# Reading a nanobody interface on an Ignisphaera RNA-binding protein, edit by edit

Target, an RNA-binding protein from Ignisphaera (possibly one domain of it): MTCKDPEVYVGKKFFMRYVLAVLYKFYIEKCNRVKLRALGKNISKAVKTATSLEYLAQELIVSNIDIGTVAFVSEGHIRYVSSIDIEISNKNFIP

Starting nanobody (VHH), the first template: QVQLVESGGGVVQPGRSLRLSCAASGSISSMVKIGWYRQAPGKQRELVASIIIALDASNYADSVKGRFTISRDNSKNTMYLQMNSLKPEDTAVYYCYAILFVRSPSGGTGFARYWGQGTQVTVSS

The two are predicted to dock like this:
Amino acid sequence: MTCKDPEVYVGKKFFMRYVLAVLYKFYIEKCNRVKLRALGKNISKAVKTATSLEYLAQELIVSNIDIGTVAFVSEGHIRYVSSIDIEISNKNFIP
Amino acid sequence: QVQLVESGGGVVQPGRSLRLSCAASGSISSMVKIGWYRQAPGKQRELVASIIIALDASNYADSVKGRFTISRDNSKNTMYLQMNSLKPEDTAVYYCYAILFVRSPSGGTGFARYWGQGTQVTVSS
């Protein structure tokens, strides 16, 4: 087990960069689970990344989705932004 | 928008080897994933081996690990499946496939899967 960082944070890059990052963690780093994380406007891209992974690799499935709100301080004000955590798992390693 | 042509199938005795080839033409630069499926009579088609092109990362079905090796020759746009230690259970039609990144006319993006015609592999004494 050489998986050290099983998270991918979805930001401004093209969605295929995140698809490839997750695939790298599964096939090169040998992770059994990877969490996609996104905030605000990047949530749609995280979902597209997840559905693309299921299409590209039949052994990978969405095993959990958590949505929520994150609060943080920016320029002296409390800001609220929607969040998503999407867990991608190799179905052959789910107990 | 790709054409895939398999070759190399045949009839062999158990324990022997075969090498399948898949030549690709067309929109080759759009390929994201390539690989092999097989379908035995009366059974569902199953994944045998695949390559994620950008990562050069290979994946194998458990039933073929250690016996089969997938590889590519980029200069010839050809993928290979080396099948060693063949067993009667490996008897099937083997299909080359590719998944391409595609854009719709409306600007959306997605993927399309393309299949070759298949090549028969028969392992019997």

Nothing here has been made or tested in a lab: the structures and the effects on binding are all computed predictions. Residues are numbered sequentially along each chain, not by an antibody scheme.

The target site is mostly helical and greasy. Phe15, Met16, Leu20, Leu23, Tyr24, Tyr27, Ile28, Tyr55 and Leu56 offer nonpolar or aromatic surface, with Phe14 in a neighboring loop. Polar groups are fewer: Lys48 and Ser52 on helices, Gln58 and Glu59 in a loop. In the starting model, the binder's CDR2 lies over Leu20, Leu23, Tyr24 and Tyr27, while CDR3 covers Phe14, Phe15, Met16, Tyr55 and Leu56. CDR1 reaches Leu56, and framework Tyr37 hydrogen-bonds to Gln58.

Each trial below edits the current template, which changes only when a variant beats it.

## 1. Ala57→Val

Binder Ala57, in CDR2, only grazes target Tyr27 and Ile28. The edit adds a slightly larger nonpolar side chain.

The edit is predicted to be neutral, so the template stays. Val57 does rest against Tyr27 and Ile28, and binder Ile52 now reaches Tyr27, but binder Asn59 loses its hydrogen bond to Glu59. The nonpolar gain and the polar loss may roughly cancel.

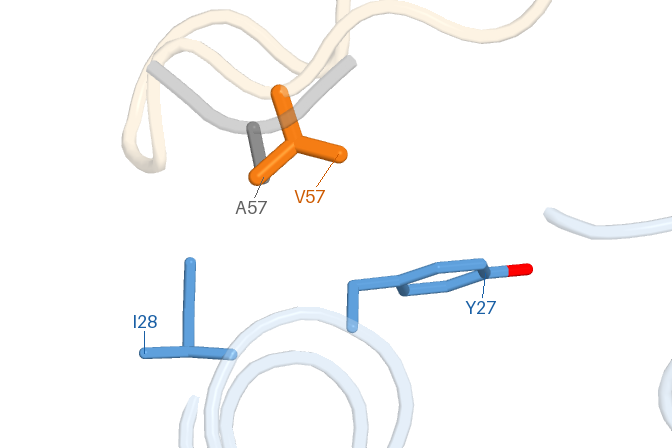
Close-up of Ala57→Val near target Tyr27 and Ile28, with the old side chain in gray, the new one in orange and the target's residues in blue. Each close-up shows one of several predicted models, with close polar atoms joined by dashes; some don't hold up in repeat predictions, and the text doesn't count them.

## 2. Val32→Glu, Ile99→Pro and Phe111→Leu

In the template, Val32 (CDR1) sits against target Leu56, Ile99 (CDR3) covers Tyr55 and Leu56, and Phe111 (CDR3) spans Phe15, Met16, Ser52, Tyr55 and Leu56.

By the score, this triple variant is far inferior, and the template is kept. The model no longer places the binder dependably, so no new contacts can be read. A charged Glu facing Leu56 is a plausible problem, but the three edits cannot be separated.

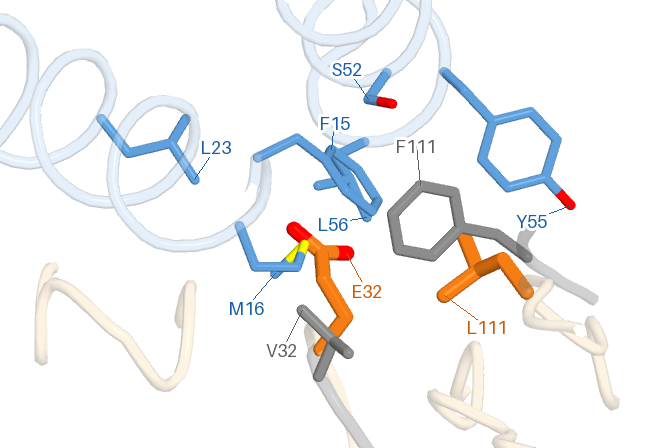
Close-up of Val32→Glu and Phe111→Leu, laid onto the earlier design's pose, with target Phe15, Met16, Leu23, Ser52, Tyr55 and Leu56.

## 3. Leu55→Met and Ile99→Val

Leu55, in CDR2, packs against target Leu23 and Tyr24. Ile99 again covers Tyr55 and Leu56.

The pair is predicted to weaken binding greatly, and the template stands. Met55 keeps its neighbors and adds Tyr27, whereas the shorter Val99 keeps Tyr55 but loses Leu56. Elsewhere, Ala54 comes away from Leu20 and Asn59 from both Tyr27 and Glu59. Lost packing may contribute, though the contacts hardly account for so large a drop.

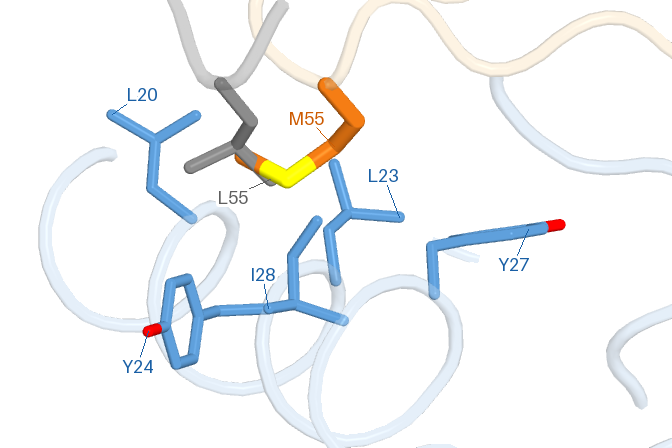
Close-up of Leu55→Met with target Leu20, Leu23, Tyr24, Tyr27 and Ile28.

## 4. Ile99→Val and Phe101→Tyr

Here Ile99 changes alongside Phe101, a CDR3 residue lying against target Phe14, Phe15 and Met16.

The outcome is strongly deleterious by prediction, so neither edit is carried forward. The binding pose is too uncertain to interpret. Tyr brings a hydroxyl to a greasy patch, which may be unfavorable, but Val99 changes at the same time.

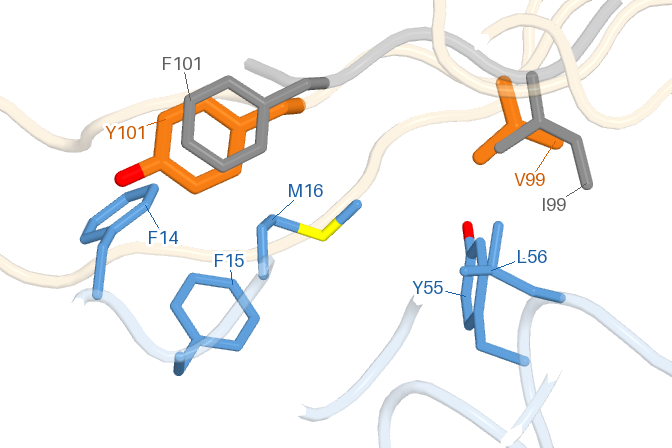
Close-up of Phe101→Tyr and Ile99→Val with target Phe14, Phe15, Met16, Tyr55 and Leu56.

## 5. Ala57→Phe

This edit returns to Ala57, at the edge of Tyr27 and Ile28, and introduces a large aromatic ring.

Binding is predicted to be essentially unchanged, and the template remains. Phe57 covers Tyr27 and Ile28, and Ile52 gains Tyr27, but Asn59 loses both its packing on Tyr27 and its hydrogen bond to Glu59. As with Val, added bulk here seems to be offset by losses at Asn59.

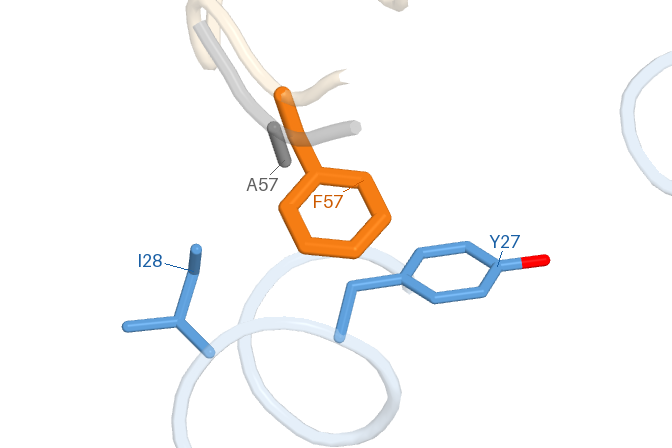
Close-up of Ala57→Phe with target Tyr27 and Ile28.

## 6. Ser58→Thr, Gly108→Asp and Thr109→Asp

Ser58 (CDR2) and Gly108 (CDR3) have no steady contact with the target. Thr109 (CDR3) hydrogen-bonds to Lys48 through both its backbone and its side chain.

The score puts this variant level with the template, which is retained. Asp108 forms a salt bridge with Lys48, while Asp109 keeps only the backbone hydrogen bond. Opposite charges suit each other, but the new salt bridge may merely replace the lost side-chain bond.

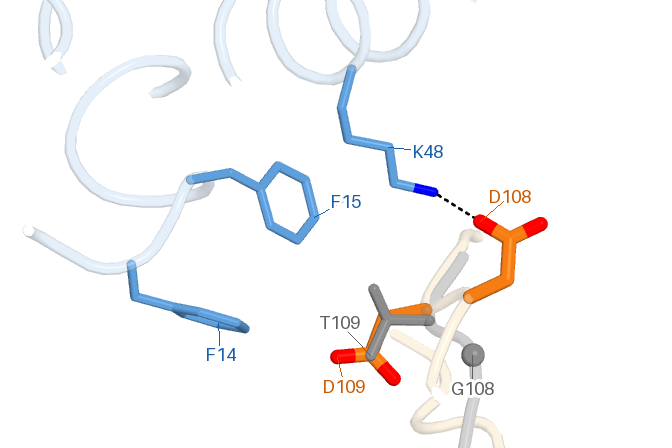
Close-up of Thr109→Asp and Gly108→Asp with target Phe14, Phe15 and Lys48.

## 7. Arg113→Thr

Arg113, late in CDR3, makes a backbone hydrogen bond to target Tyr55; its long charged side chain has no listed contact.

This single edit is predicted to be beneficial, and Thr113 enters the template. The backbone bond persists, and the Thr side chain adds a hydrogen bond to Tyr55. A small polar group probably suits this spot better than a long cation.

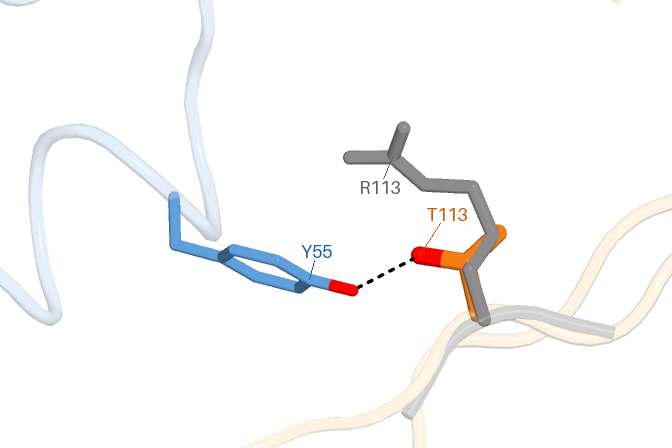
Close-up of Arg113→Thr with target Tyr55.

## 8. Ile52→Lys, Ala57→Met and Thr109→Gln

In the new template, Ile52 (CDR2) packs on target Leu23 and Tyr27, Ala57 grazes Tyr27 and Ile28, and Thr109 holds Lys48 with its backbone and side chain.

The combination is predicted to be severely deleterious and is dropped. The model offers no reliable pose. Placing a charged Lys against Leu23 and Tyr27 is a likely liability, though its share of the loss is unknown.

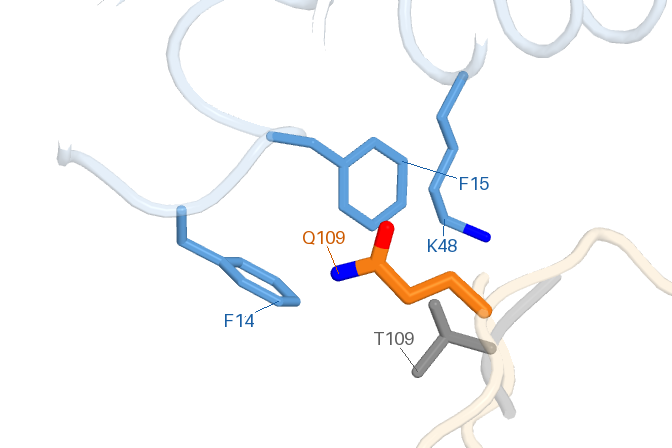
Close-up of Thr109→Gln, laid onto the earlier design's pose, with target Phe14, Phe15 and Lys48.

## 9. Ile52→Ser, Ile99→Phe and Thr109→Arg

The same Ile52 and Thr109 contacts are at stake, together with Ile99 on Tyr55 and Leu56.

Again the variant is far inferior by the score, leaving the template as it was. Its contacts cannot be trusted. Arg109 would bring positive charge near positively charged Lys48, and Ser52 would give up nonpolar surface; either could hurt, but the trial does not tell them apart.

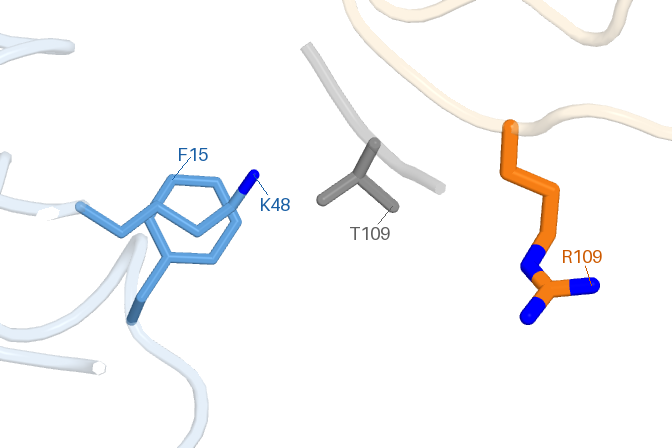
Close-up of Thr109→Arg, laid onto the earlier design's pose, with target Phe15 and Lys48.

## 10. Phe101→Leu and Thr109→Phe

Phe101 lies on target Phe14, Phe15 and Met16; Thr109 makes its two hydrogen bonds to Lys48.

Together these edits are predicted to strengthen binding, and both join the template. Leu101 keeps all three of its neighbors. Phe109 gives up the side-chain hydrogen bond, keeps the backbone one and packs on Phe14 and Phe15. Ala57 gains Tyr27, while Val32 loses Leu56. More aromatic cover over the two Phe residues is a reasonable explanation, but the credit belongs to the pair.

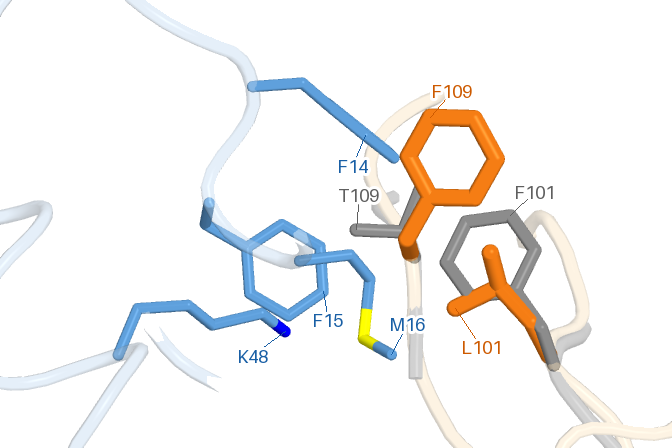
Close-up of Phe101→Leu and Thr109→Phe with target Phe14, Phe15, Met16 and Lys48.

## 11. Lys33→Arg

Lys33, in CDR1, uses its side chain to hydrogen-bond to the backbone of target Leu56.

Swapping one cation for another is predicted to be neutral, and the template keeps Lys33. Arg33 retains that bond and adds a salt bridge with Glu59. Val32 gains Met16 and Leu56, while Ala57 loses Tyr27. The contacts look richer, yet they do not explain why the score fails to improve.

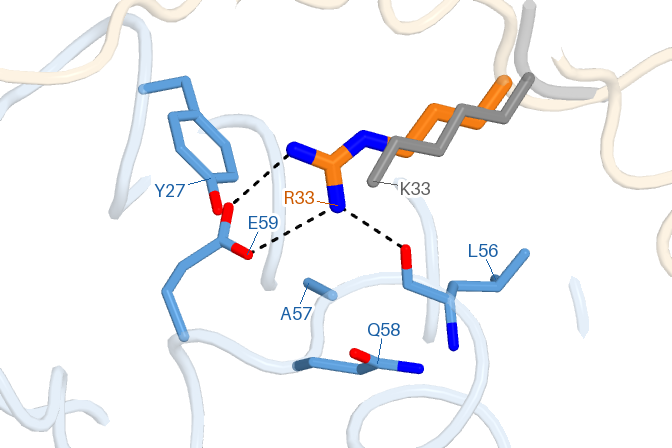
Close-up of Lys33→Arg with target Tyr27, Leu56, Ala57, Gln58 and Glu59.

## 12. Leu55→Ile

Leu55 still packs on target Leu23 and Tyr24, and the edit only moves a branch in a side chain of the same size.

There is no meaningful predicted difference, so Leu55 stays. Ile55 touches the same two residues, consistent with its similar size and nonpolar character.

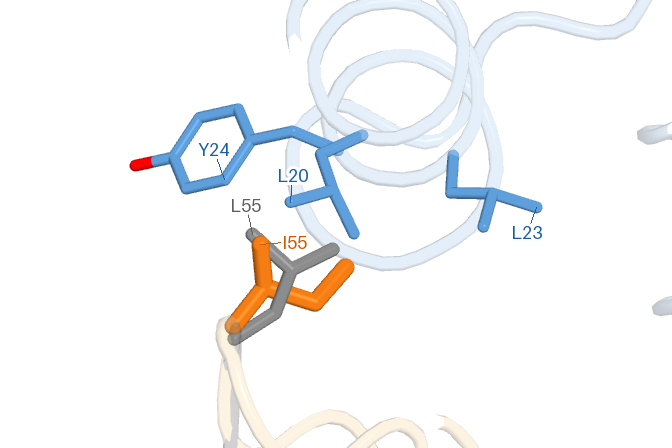
Close-up of Leu55→Ile with target Leu20, Leu23 and Tyr24.

## 13. Leu55→His, Phe111→Leu and Thr113→Ser

This set alters Leu55 on Leu23 and Tyr24, Phe111 across Phe15, Met16, Ser52, Tyr55 and Leu56, and Thr113 with its hydrogen bonds to Tyr55.

A large loss of binding is predicted, and all three edits are discarded. No trustworthy pose emerges. His is more polar than Leu, and Leu111 lacks the aromatic ring of Phe; both are possible causes, neither isolated.

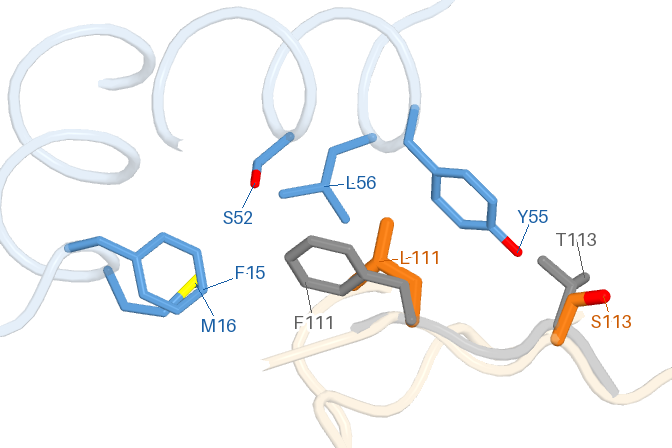
Close-up of Phe111→Leu and Thr113→Ser, laid onto the earlier design's pose, with target Phe15, Met16, Ser52, Tyr55 and Leu56.

## 14. Ile52→Thr and Leu101→Phe

Ile52 packs on target Leu23 and Tyr27. Leu101, on Phe14, Phe15 and Met16, reverts to the starting Phe, now beside Phe109.

The double edit is much worse by the score, and the template holds. Thr52 merely skims Leu20, Leu23 and Tyr27, and Phe101 no longer covers Met16. The smaller, more polar Thr probably fills the greasy CDR2 contact less well, though Phe101 may share the blame.

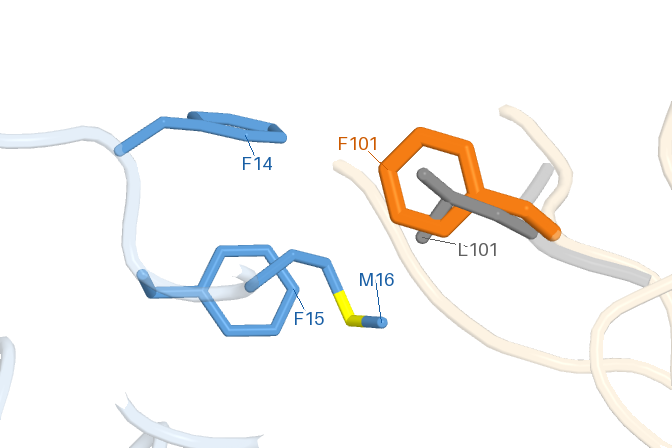
Close-up of Leu101→Phe with target Phe14, Phe15 and Met16.

## 15. Lys33→His

Lys33 is edited again, from its hydrogen bond with the Leu56 backbone to a shorter, aromatic side chain.

His33 is predicted to be deleterious, so Lys33 remains. It keeps the hydrogen bond and even packs on Leu56, while Ala57 loses Tyr27. That one loss also accompanied the neutral Arg33, so the contacts leave the decline unexplained.

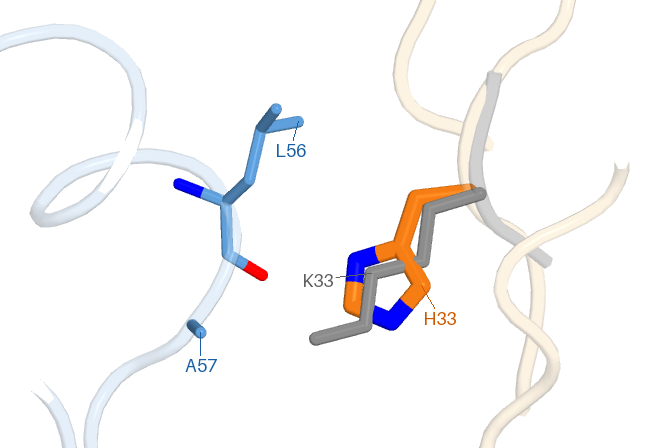
Close-up of Lys33→His with target Leu56 and Ala57.

## 16. Asn59→His, Leu101→Phe and Phe111→Val

Asn59 (CDR2) now makes only marginal contact with target Tyr27 and Glu59. Leu101 and Phe111 hold their usual CDR3 positions.

Predicted binding falls sharply, and the template is unchanged. The pose is not dependable. Val111 is much smaller than Phe and would probably cover less of the helical surface, but the other two edits may matter as well.

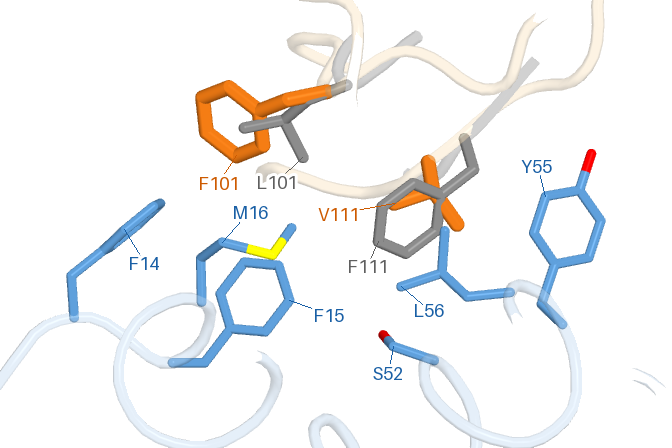
Close-up of Phe111→Val and Leu101→Phe with target Phe14, Phe15, Met16, Ser52, Tyr55 and Leu56.

## 17. Lys33→Ile, Asp56→Asn and Asn59→Val

Lys33 bonds to the Leu56 backbone, Asp56 (CDR2) has no steady target contact, and Asn59 barely meets Tyr27 and Glu59.

This trio is superior by the score, and all three edits enter the template. Ile33 trades the hydrogen bond for packing on Leu56, Val59 packs on Tyr27, and Asn56 still has no steady contact. Val32 gains Met16 and Leu56, while Ala57 loses Tyr27. Nonpolar side chains facing Leu56 and Tyr27 plausibly help, but the edits were not tested separately.

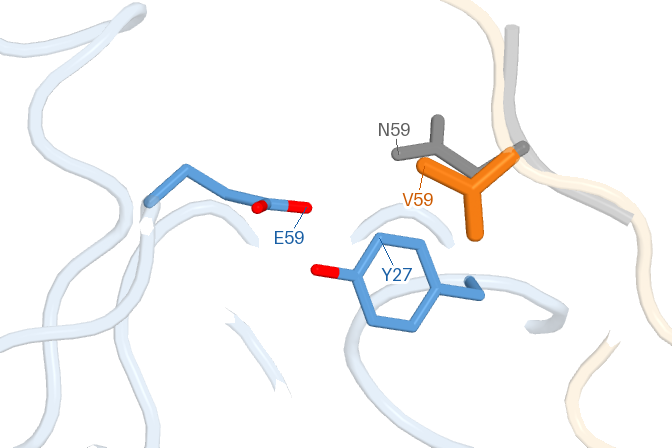
Close-up of Asn59→Val with target Tyr27 and Glu59.

## The final design

The last template is the best design overall, predicted to be far superior to the start, with a confidently modelled interface. It carries Lys33→Ile, Asp56→Asn, Asn59→Val, Phe101→Leu, Thr109→Phe and Arg113→Thr.

Final nanobody: QVQLVESGGGVVQPGRSLRLSCAASGSISSMVIIGWYRQAPGKQRELVASIIIALNASVYADSVKGRFTISRDNSKNTMYLQMNSLKPEDTAVYYCYAILLVRSPSGGFGFATYWGQGTQVTVSS

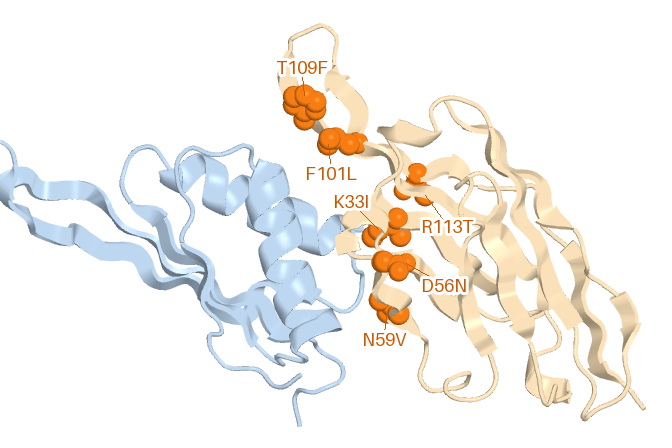
The whole final complex, with the target in pale blue, the binder in pale orange and the side chains that differ from the start shown as orange spheres.

## What this target wants from a binder

The predictions favor a broad nonpolar surface with a few well-placed hydrogen bonds. In CDR3, Ile99, Leu101, Phe109 and Phe111 cover the patch from Phe14 to Met16 and across to Tyr55 and Leu56. Every variant that changed Ile99 or Phe111 did much worse, though always with other edits present. Leu101 and Phe109 succeeded as a pair, so their separate worth is unknown.

In CDR2, position 52 appears to want a nonpolar side chain such as Ile: Lys, Ser and Thr all appeared in failed combinations. Position 55 accepts Leu or Ile equally, and Val59 belongs to a favorable trio. Extra bulk at position 57 brought no gain with Val or Phe.

In CDR1, Val32 and Ile33 face Leu56. At position 33, Arg matched Lys and His was worse, while Ile was favored only alongside other edits. The clearest single lesson is at position 113, where small, polar Thr is predicted to beat Arg beside Tyr55.

The predictions therefore advise against putting charged or strongly polar side chains into the greasy center, or trimming Phe111. They also caution that an added contact, even a salt bridge to Lys48 or Glu59, does not guarantee stronger predicted binding.